# Nanobody variants against a Bacillales acyl carrier protein

The target is an acyl carrier protein from Bacillales.

Target sequence: MNETIINEIKNTLMELKVLNLRIDEINPEQEIIYYGIQSVHFIQLIVKLETKYNIEFDDEVLHINKLSTVNKIAMYIEKKLDGENSIQIS

Starting nanobody, numbered sequentially along the chain: QVQLQESGGGLVQAGGSLRLSCAASGRSISDYLMGWFRQAPGKEREFVAAVSASGDVTYNADSVKGRFTISRDNAKNTVSLQMNSLKPEDTAVYYCAAFYADRDTGDLDDYWGQGTQVTVSS

Computed backbone of the complex, before any changes:
Amino acid sequence: MNETIINEIKNTLMELKVLNLRIDEINPEQEIIYYGIQSVHFIQLIVKLETKYNIEFDDEVLHINKLSTVNKIAMYIEKKLDGENSIQIS
Amino acid sequence: QVQLQESGGGLVQAGGSLRLSCAASGRSISDYLMGWFRQAPGKEREFVAAVSASGDVTYNADSVKGRFTISRDNAKNTVSLQMNSLKPEDTAVYYCAAFYADRDTGDLDDYWGQGTQVTVSS
């Protein structure tokens, strides 16, 4: 598990200013909807992460139920970065 | 600054169709993820559809999949939502939104329209 990506997702969640808790209270295995994340906030999170990592999320995974925890989002980003490194041809 | 103006809402019978349009001004939307959200009275605003900045990826909520189609026209600086097979539960105020995060700061640069009412009668 990439701790750097996990921490970046947690920081990004805090940047939304919709959570009333400290960053160390975010459990990477907890469903983010438990923290009150709504569909608008999920889209904002995705846009921020796409920009930070220069990736584009697939339509099949752009749903809060499919990318429901910090761990799942981190795993997706890891796989996407590996794929982009393999496919990045100018 | 981006300013968004929705149009195309109205009253339609169940099974009917409407096409919503969102005109953007002040700035090109070509770098923005564009979306449609809706809010029924007493409910939270919910996601309907979005299209990536590239235009390559579209997203639809499960409740509208197969019935609604989002599209963008960057040359006209517009985004549209084609709504087919409308149901009474689609009744809501529909909002156009633009989402962008600054690459250097990570700050959101989000914009919302004022909304357009869609009413679907049975």
């Amino acid at each position: 598990m990439n701790e750097t990506i996990i921490n970046e997702i947690k920081n990004t969640l805090m940047e939304l200013k919709v959570l009333n808790l400290r960053i160390d209270e975010i459990n990477p295995e907890q469903e983010i909807i438990y923290y009150g994340i709504q569909s608008v906030h999920f889209i904002q999170l995705i846009v921020k992460l796409e920009t930070k990592y220069n990736i584009e999320f697939d339509d099949e995974v752009l749903h809060i139920n499919k990318l429901s925890t910090v761990n799942k989002i981190a795993m997706y980003i890891e796989k996407k970065l590996d794929g982009e490194n393999s496919i990045q041809i100018s | 600054q981006v300013q968004l103006q929705e149009s195309g809402g109205g009253l339609v019978q169940a099974g009917g169709s409407l096409r919503l349009s969102c005109a953007a001004s002040g700035r090109s939307i070509s770098d923005y993820l564009m979306g449609w959200f809706r809010q029924a009275p007493g409910k939270e605003r919910e996601f309907v559809a979005a299209v990536s900045a590239s235009g390559d990826v579209t997203y639809n909520a499960d409740s509208v999949k197969g019935r609604f189609t989002i599209s963008r026209d960057n040359a006209k600086n517009t985004v549209s939502l084609q709504m087919n097979s409308l149901k009474p539960e689609d009744t809501a105020v529909y909002y156009c939104a633009a989402f962008y995060a600054d690459r250097d700061t990570g700050d959101l640069d989000d914009y919302w329209g004022q909304g357009t009412q869609v009413t679907v009668s049975s």

All structures and binding outcomes here are computed predictions, not measurements.

## 1. L33F

With L33F in CDR1, the nanobody is predicted to bind more tightly. Leu33 contacts the target's Val47, whereas Phe33 also reaches Ile43, so the larger ring probably covers this hydrophobic helical surface better. The binder's Arg103 also gains a hydrogen bond to the backbone of target Thr51. This variant becomes the running best.

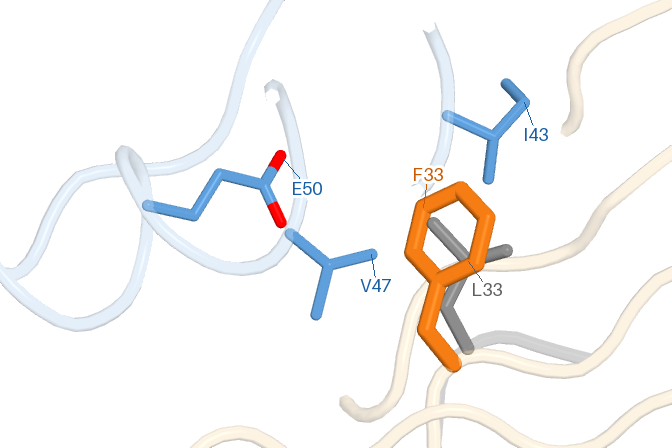
L33F beside target Ile43, Val47 and Glu50, with the old side chain gray, the new one orange and target residues blue. The close-ups each come from a single predicted structure, whose polar contacts are dashed; the text goes by what most predictions agree on, which may be fewer bonds.

## 2. A101G

A101G in CDR3 leaves predicted binding about the same. Ala101 rests against the target's Val47, Lys48 and Thr51, while glycine only grazes Val47 and Thr51, and the binder's Arg103 loses its new hydrogen bond. These contacts apparently contribute little. Ala101 stays.

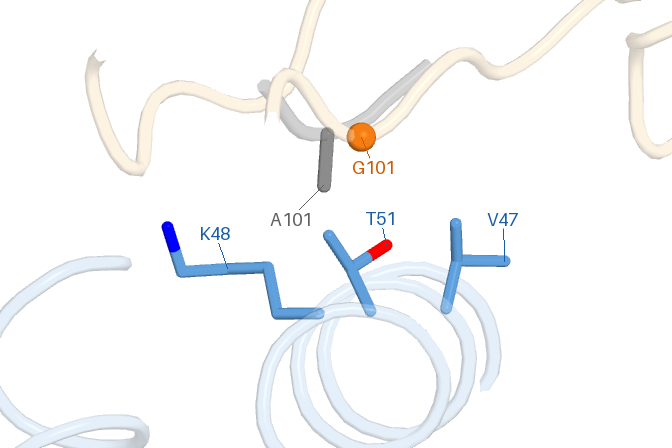
A101G with target Val47, Lys48 and Thr51.

## 3. S52G

The CDR2 variant S52G is predicted to bind more weakly and is dropped. Ser52 hydrogen-bonds to the target's Glu56, which glycine, lacking a hydroxyl, cannot do. That loss seems to outweigh any relief from the binder's Asp56 no longer lying near the same negative charge.

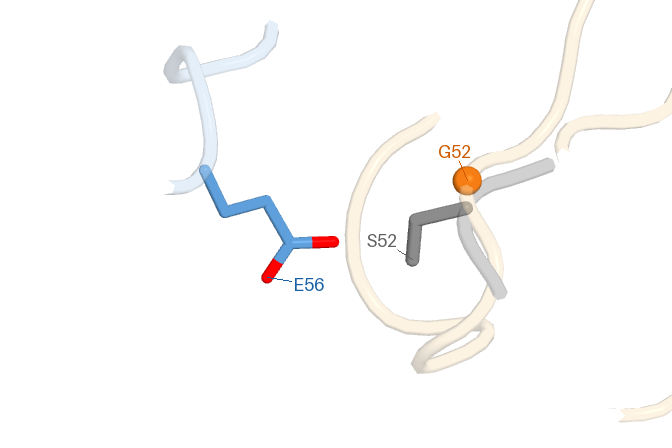
S52G with target Glu56.

## 4. T58Y

Weaker binding is predicted for T58Y in CDR2. Thr58 hardly meets the target's Asp59, whereas Tyr58 contacts Asp59 and Leu62 and hydrogen-bonds to the Phe57 backbone. However, the binder's Tyr59 loses that same bond, and both it and Val57 lose contact with Asp59. The new ring appears to displace its neighbours rather than add to them, and Thr58 is retained.

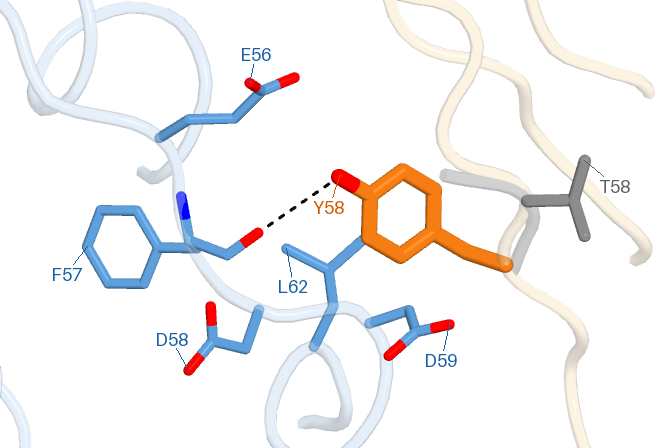
T58Y with target Phe57, Asp59 and Leu62, the old binder laid onto the new pose.

## 5. F99V

F99V, in CDR3, is predicted to bind more weakly than the running best. Phe99 spans the target's Ile43, Gln44 and Val47, but valine reaches only Val47. Hydrophobic character without the ring's size seems insufficient, so Phe99 stays.

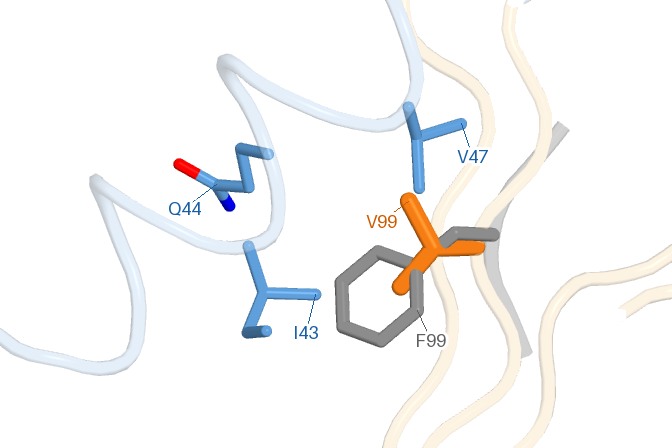
F99V with target Ile43, Gln44 and Val47.

## 6. D102P

The D102P variant is predicted to bind far more weakly and is discarded. Asp102 in CDR3 only brushes the target's Thr51, so its contacts do not explain the result. Proline may constrain the loop unfavourably, but the variant has no reliable pose in which to check this.

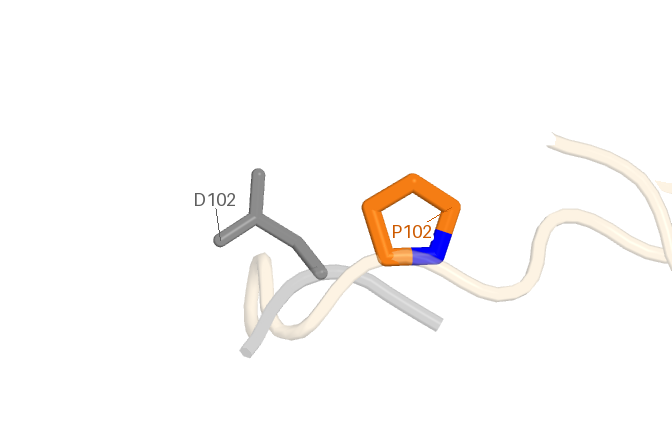
D102P, with no target residue close enough to be drawn.

## 7. G106Q+L108N

Together, the CDR3 edits G106Q+L108N are predicted to make the nanobody bind far more weakly. In the running best, the Gly106 backbone hydrogen-bonds to the target's Lys48, and Leu108 lies against Gln44, Val47 and Lys48. The variant cannot be placed with confidence. Either added bulk at 106 or lost hydrophobic surface at 108 could be responsible, and neither edit is kept.

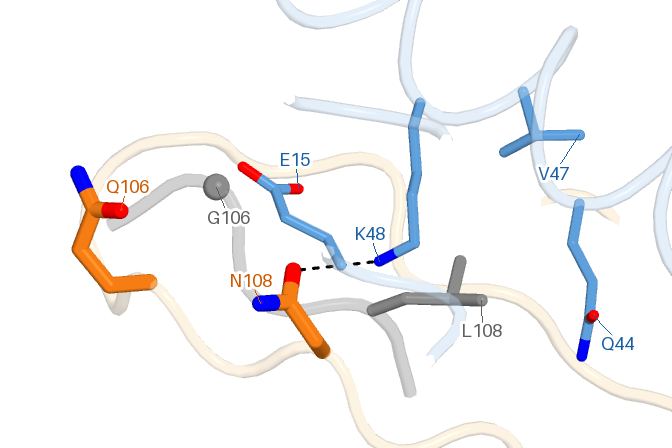
G106Q+L108N with target Gln44, Val47 and Lys48.

## 8. S52W

With S52W, predicted binding is far weaker. Tryptophan trades the serine's hydrogen bond to target Glu56 for contacts with Glu50 and Phe57. The binder's Ser54 also loses its bond to Glu56, and the binder's Asp56 no longer lies near it. The bulky ring probably disrupts a polar arrangement suited to a small hydroxyl side chain, and Ser52 stays.

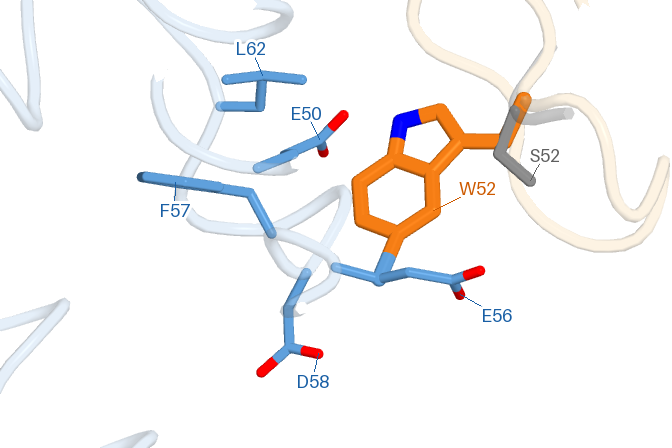
S52W with target Glu50, Glu56 and Phe57.

## 9. S54T

S54T in CDR2 is predicted to bind about as tightly as the running best. Both serine and threonine hydrogen-bond to the target's Glu56, and the extra methyl group brings no evident benefit. The edit is not carried forward.

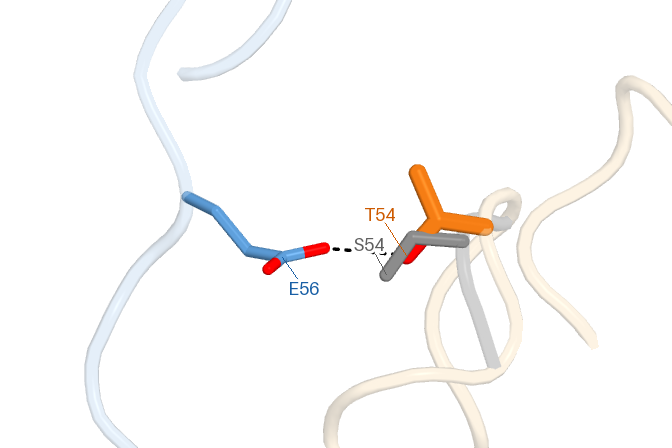
S54T with target Glu56.

## 10. D110S

The CDR3 edit D110S yields a variant predicted to bind more tightly. Serine hydrogen-bonds to the target's Gln44 just as aspartate does, and the binder's Arg103 loses its bond to the Thr51 backbone, so the contacts do not explain the gain. A small neutral group may be cheaper to bury here than a charged one. This variant is the new running best.

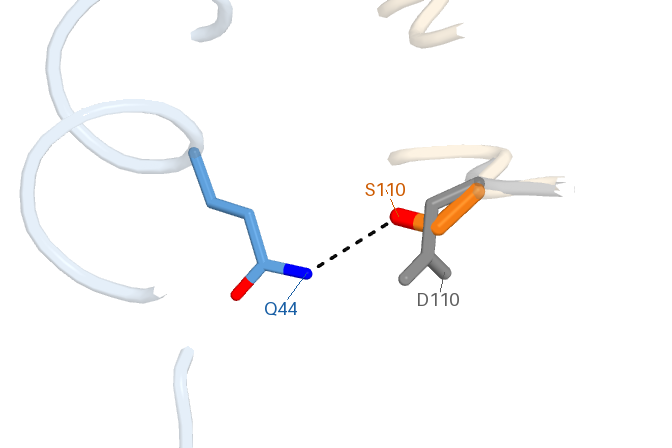
D110S with target Gln44.

## 11. V57I+D109E

Tighter binding is predicted for V57I+D109E. In CDR2, Val57 contacts the target's Glu56 and Asp59, and Ile57 only Asp59. In CDR3, neither Asp109 nor Glu109 touches the target consistently. Elsewhere in the binder, Ser54 gains a backbone hydrogen bond to Glu56, while Leu108 loses contact with Val47. A better-seated CDR2 is plausible, although the two edits cannot be separated. Both enter the running best.

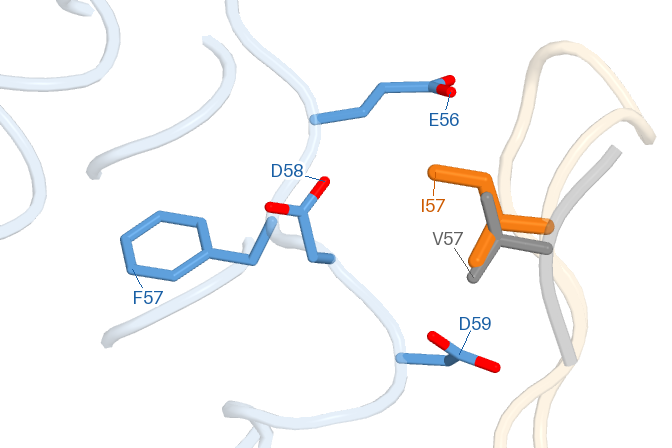
V57I with target Glu56, Phe57, Asp58 and Asp59.

## 12. A101G+L108F

Predicted binding is essentially unchanged by A101G+L108F. Phe108 adds the target's Val47 to leucine's contacts with Gln44 and Lys48, while Gly101 gives up alanine's packing and only skims Thr51. The binder's Arg103 gains a hydrogen bond to target Asn54, and its Asp56 is no longer near Glu56, but Gly106 loses its bond to Lys48. Gains and losses may cancel, and the running best stands.

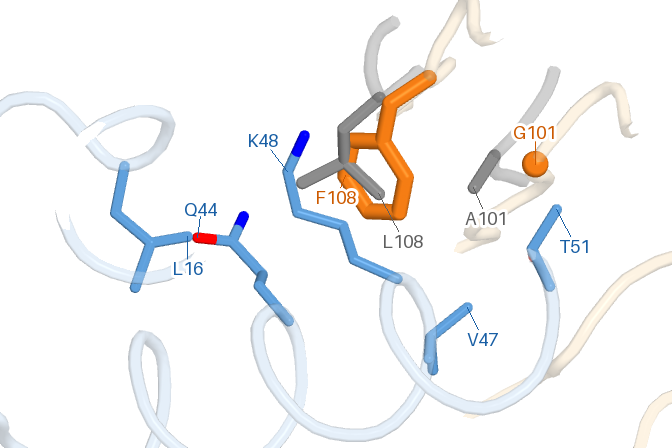
A101G+L108F with target Gln44, Val47, Lys48 and Thr51.

## 13. F99R

F99R is predicted to bind far more weakly and is set aside. No dependable pose emerges, so arginine's contacts are unknown. The likely difficulty is a charged group replacing the ring that covers the target's Ile43, Gln44 and Val47.

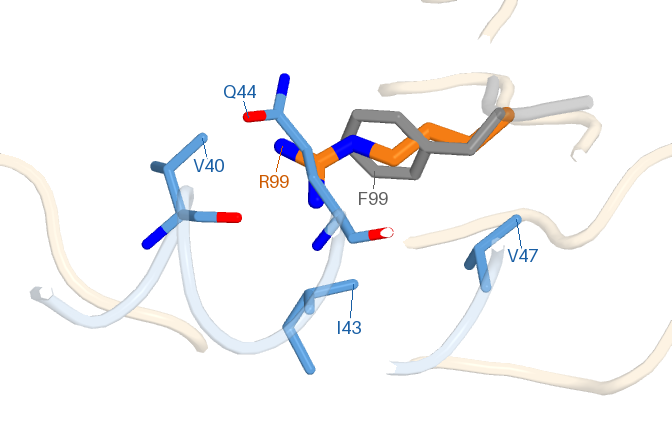
F99R laid onto the earlier design's pose, with target Val40, Ile43, Gln44 and Val47.

## 14. F99H

The F99H variant is also predicted to bind far more weakly, again with an uncertain pose. Histidine is aromatic, but smaller and more polar than phenylalanine. Together with valine and arginine, it suggests that the target's Ile43 and Val47 need a partner that is both large and nonpolar. Phe99 is retained.

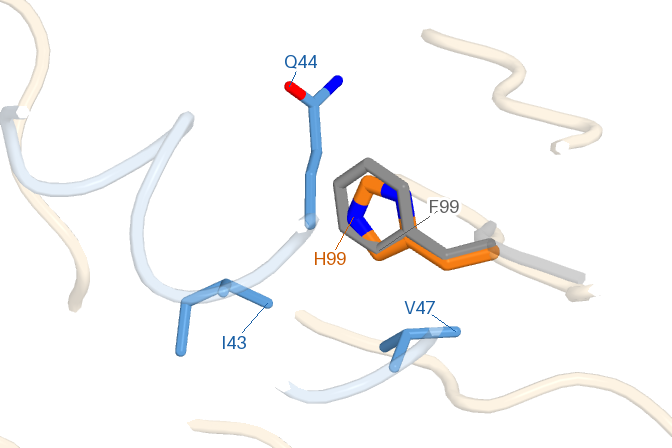
F99H laid onto the earlier design's pose, with target Ile43, Gln44 and Val47.

## 15. I57V+S110W

For I57V+S110W, the prediction is much weaker binding. Val57 preserves isoleucine's contact with the target's Asp59, but Trp110 leans against Gln44 without serine's hydrogen bond. The binder's Ser54 loses its backbone bond to Glu56, and Arg103 exchanges contact with Thr51 for a hydrogen bond to target Asn54. Tryptophan may be too bulky, though the reversion at 57 could contribute. Both edits are dropped.

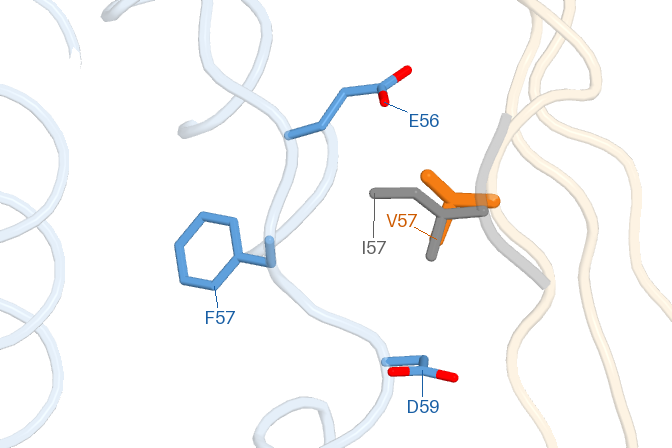
I57V with target Glu56, Phe57 and Asp59.

## 16. T58K

T58K makes no appreciable difference to predicted binding. Like threonine, lysine scarcely reaches the target's Asp59, and no salt bridge appears despite their opposite charges. Thr58 stays.

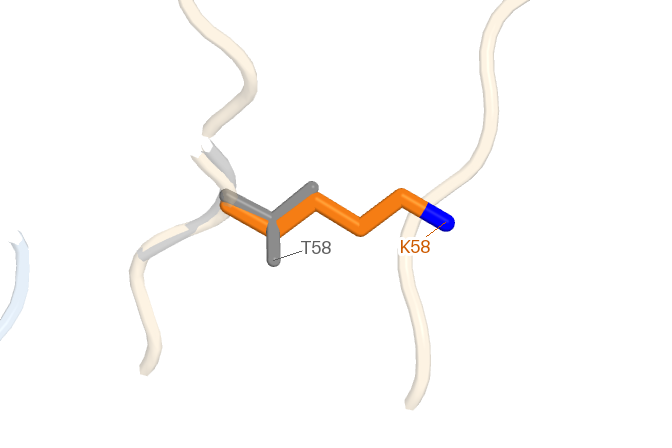
T58K, with no target residue close enough to be drawn.

## 17. S110R

With S110R, the nanobody is predicted to bind far more weakly. Ser110 hydrogen-bonds to the target's Gln44, whereas the arginine variant has no trustworthy pose. Given the aspartate and tryptophan variants, this site probably prefers a small, uncharged polar residue. The edit is discarded.

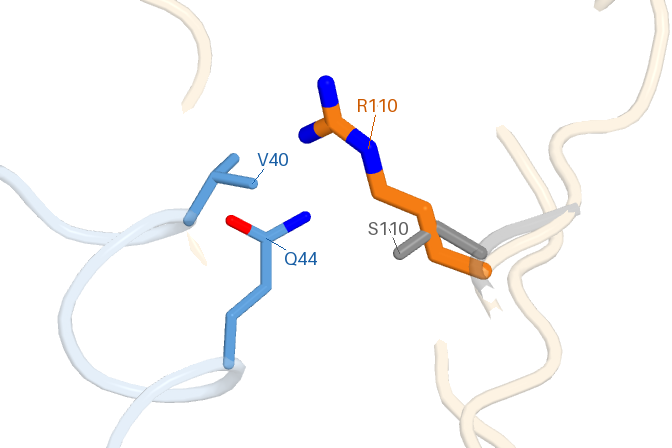
S110R laid onto the earlier design's pose, with target Val40 and Gln44.

## The best design and what the target favours

The best design is variant 11, carrying L33F+V57I+D109E+D110S. It is predicted to bind far more tightly than the starting nanobody, with moderate confidence in the modelled interface.

Final sequence: QVQLQESGGGLVQAGGSLRLSCAASGRSISDYFMGWFRQAPGKEREFVAAVSASGDITYNADSVKGRFTISRDNAKNTVSLQMNSLKPEDTAVYYCAAFYADRDTGDLESYWGQGTQVTVSS

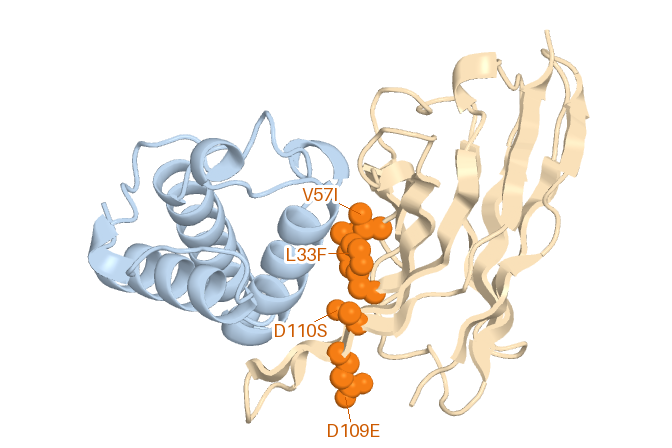
The final complex, with the target pale blue, the binder pale orange and side chains that differ from the start as orange spheres.

The predictions favour large nonpolar rings over the target's Ile43 and Val47, supplied by the binder's Phe33 and Phe99. Framework residues Phe37, Phe47 and Trp112 extend this cover across Val40 and Ile43, and the binder's Tyr59 anchors the Phe57 backbone, Asp59 and Leu62, although none of these four was varied.

At the polar sites, the predictions favour small hydroxyl side chains: serine at 110 for the target's Gln44, and serine or threonine at 54 for Glu56. Serine also fares best at 52, although its hydrogen bond is not evident in the final interface. Ile57 and Glu109 are supported only as a pair, while position 101 tolerates glycine and position 58 tolerates lysine.

The edits to avoid, by these predictions, are smaller or polar residues at 99, glycine or tryptophan at 52, tyrosine at 58, proline at 102, long or bulky side chains at 110, and the combination G106Q+L108N.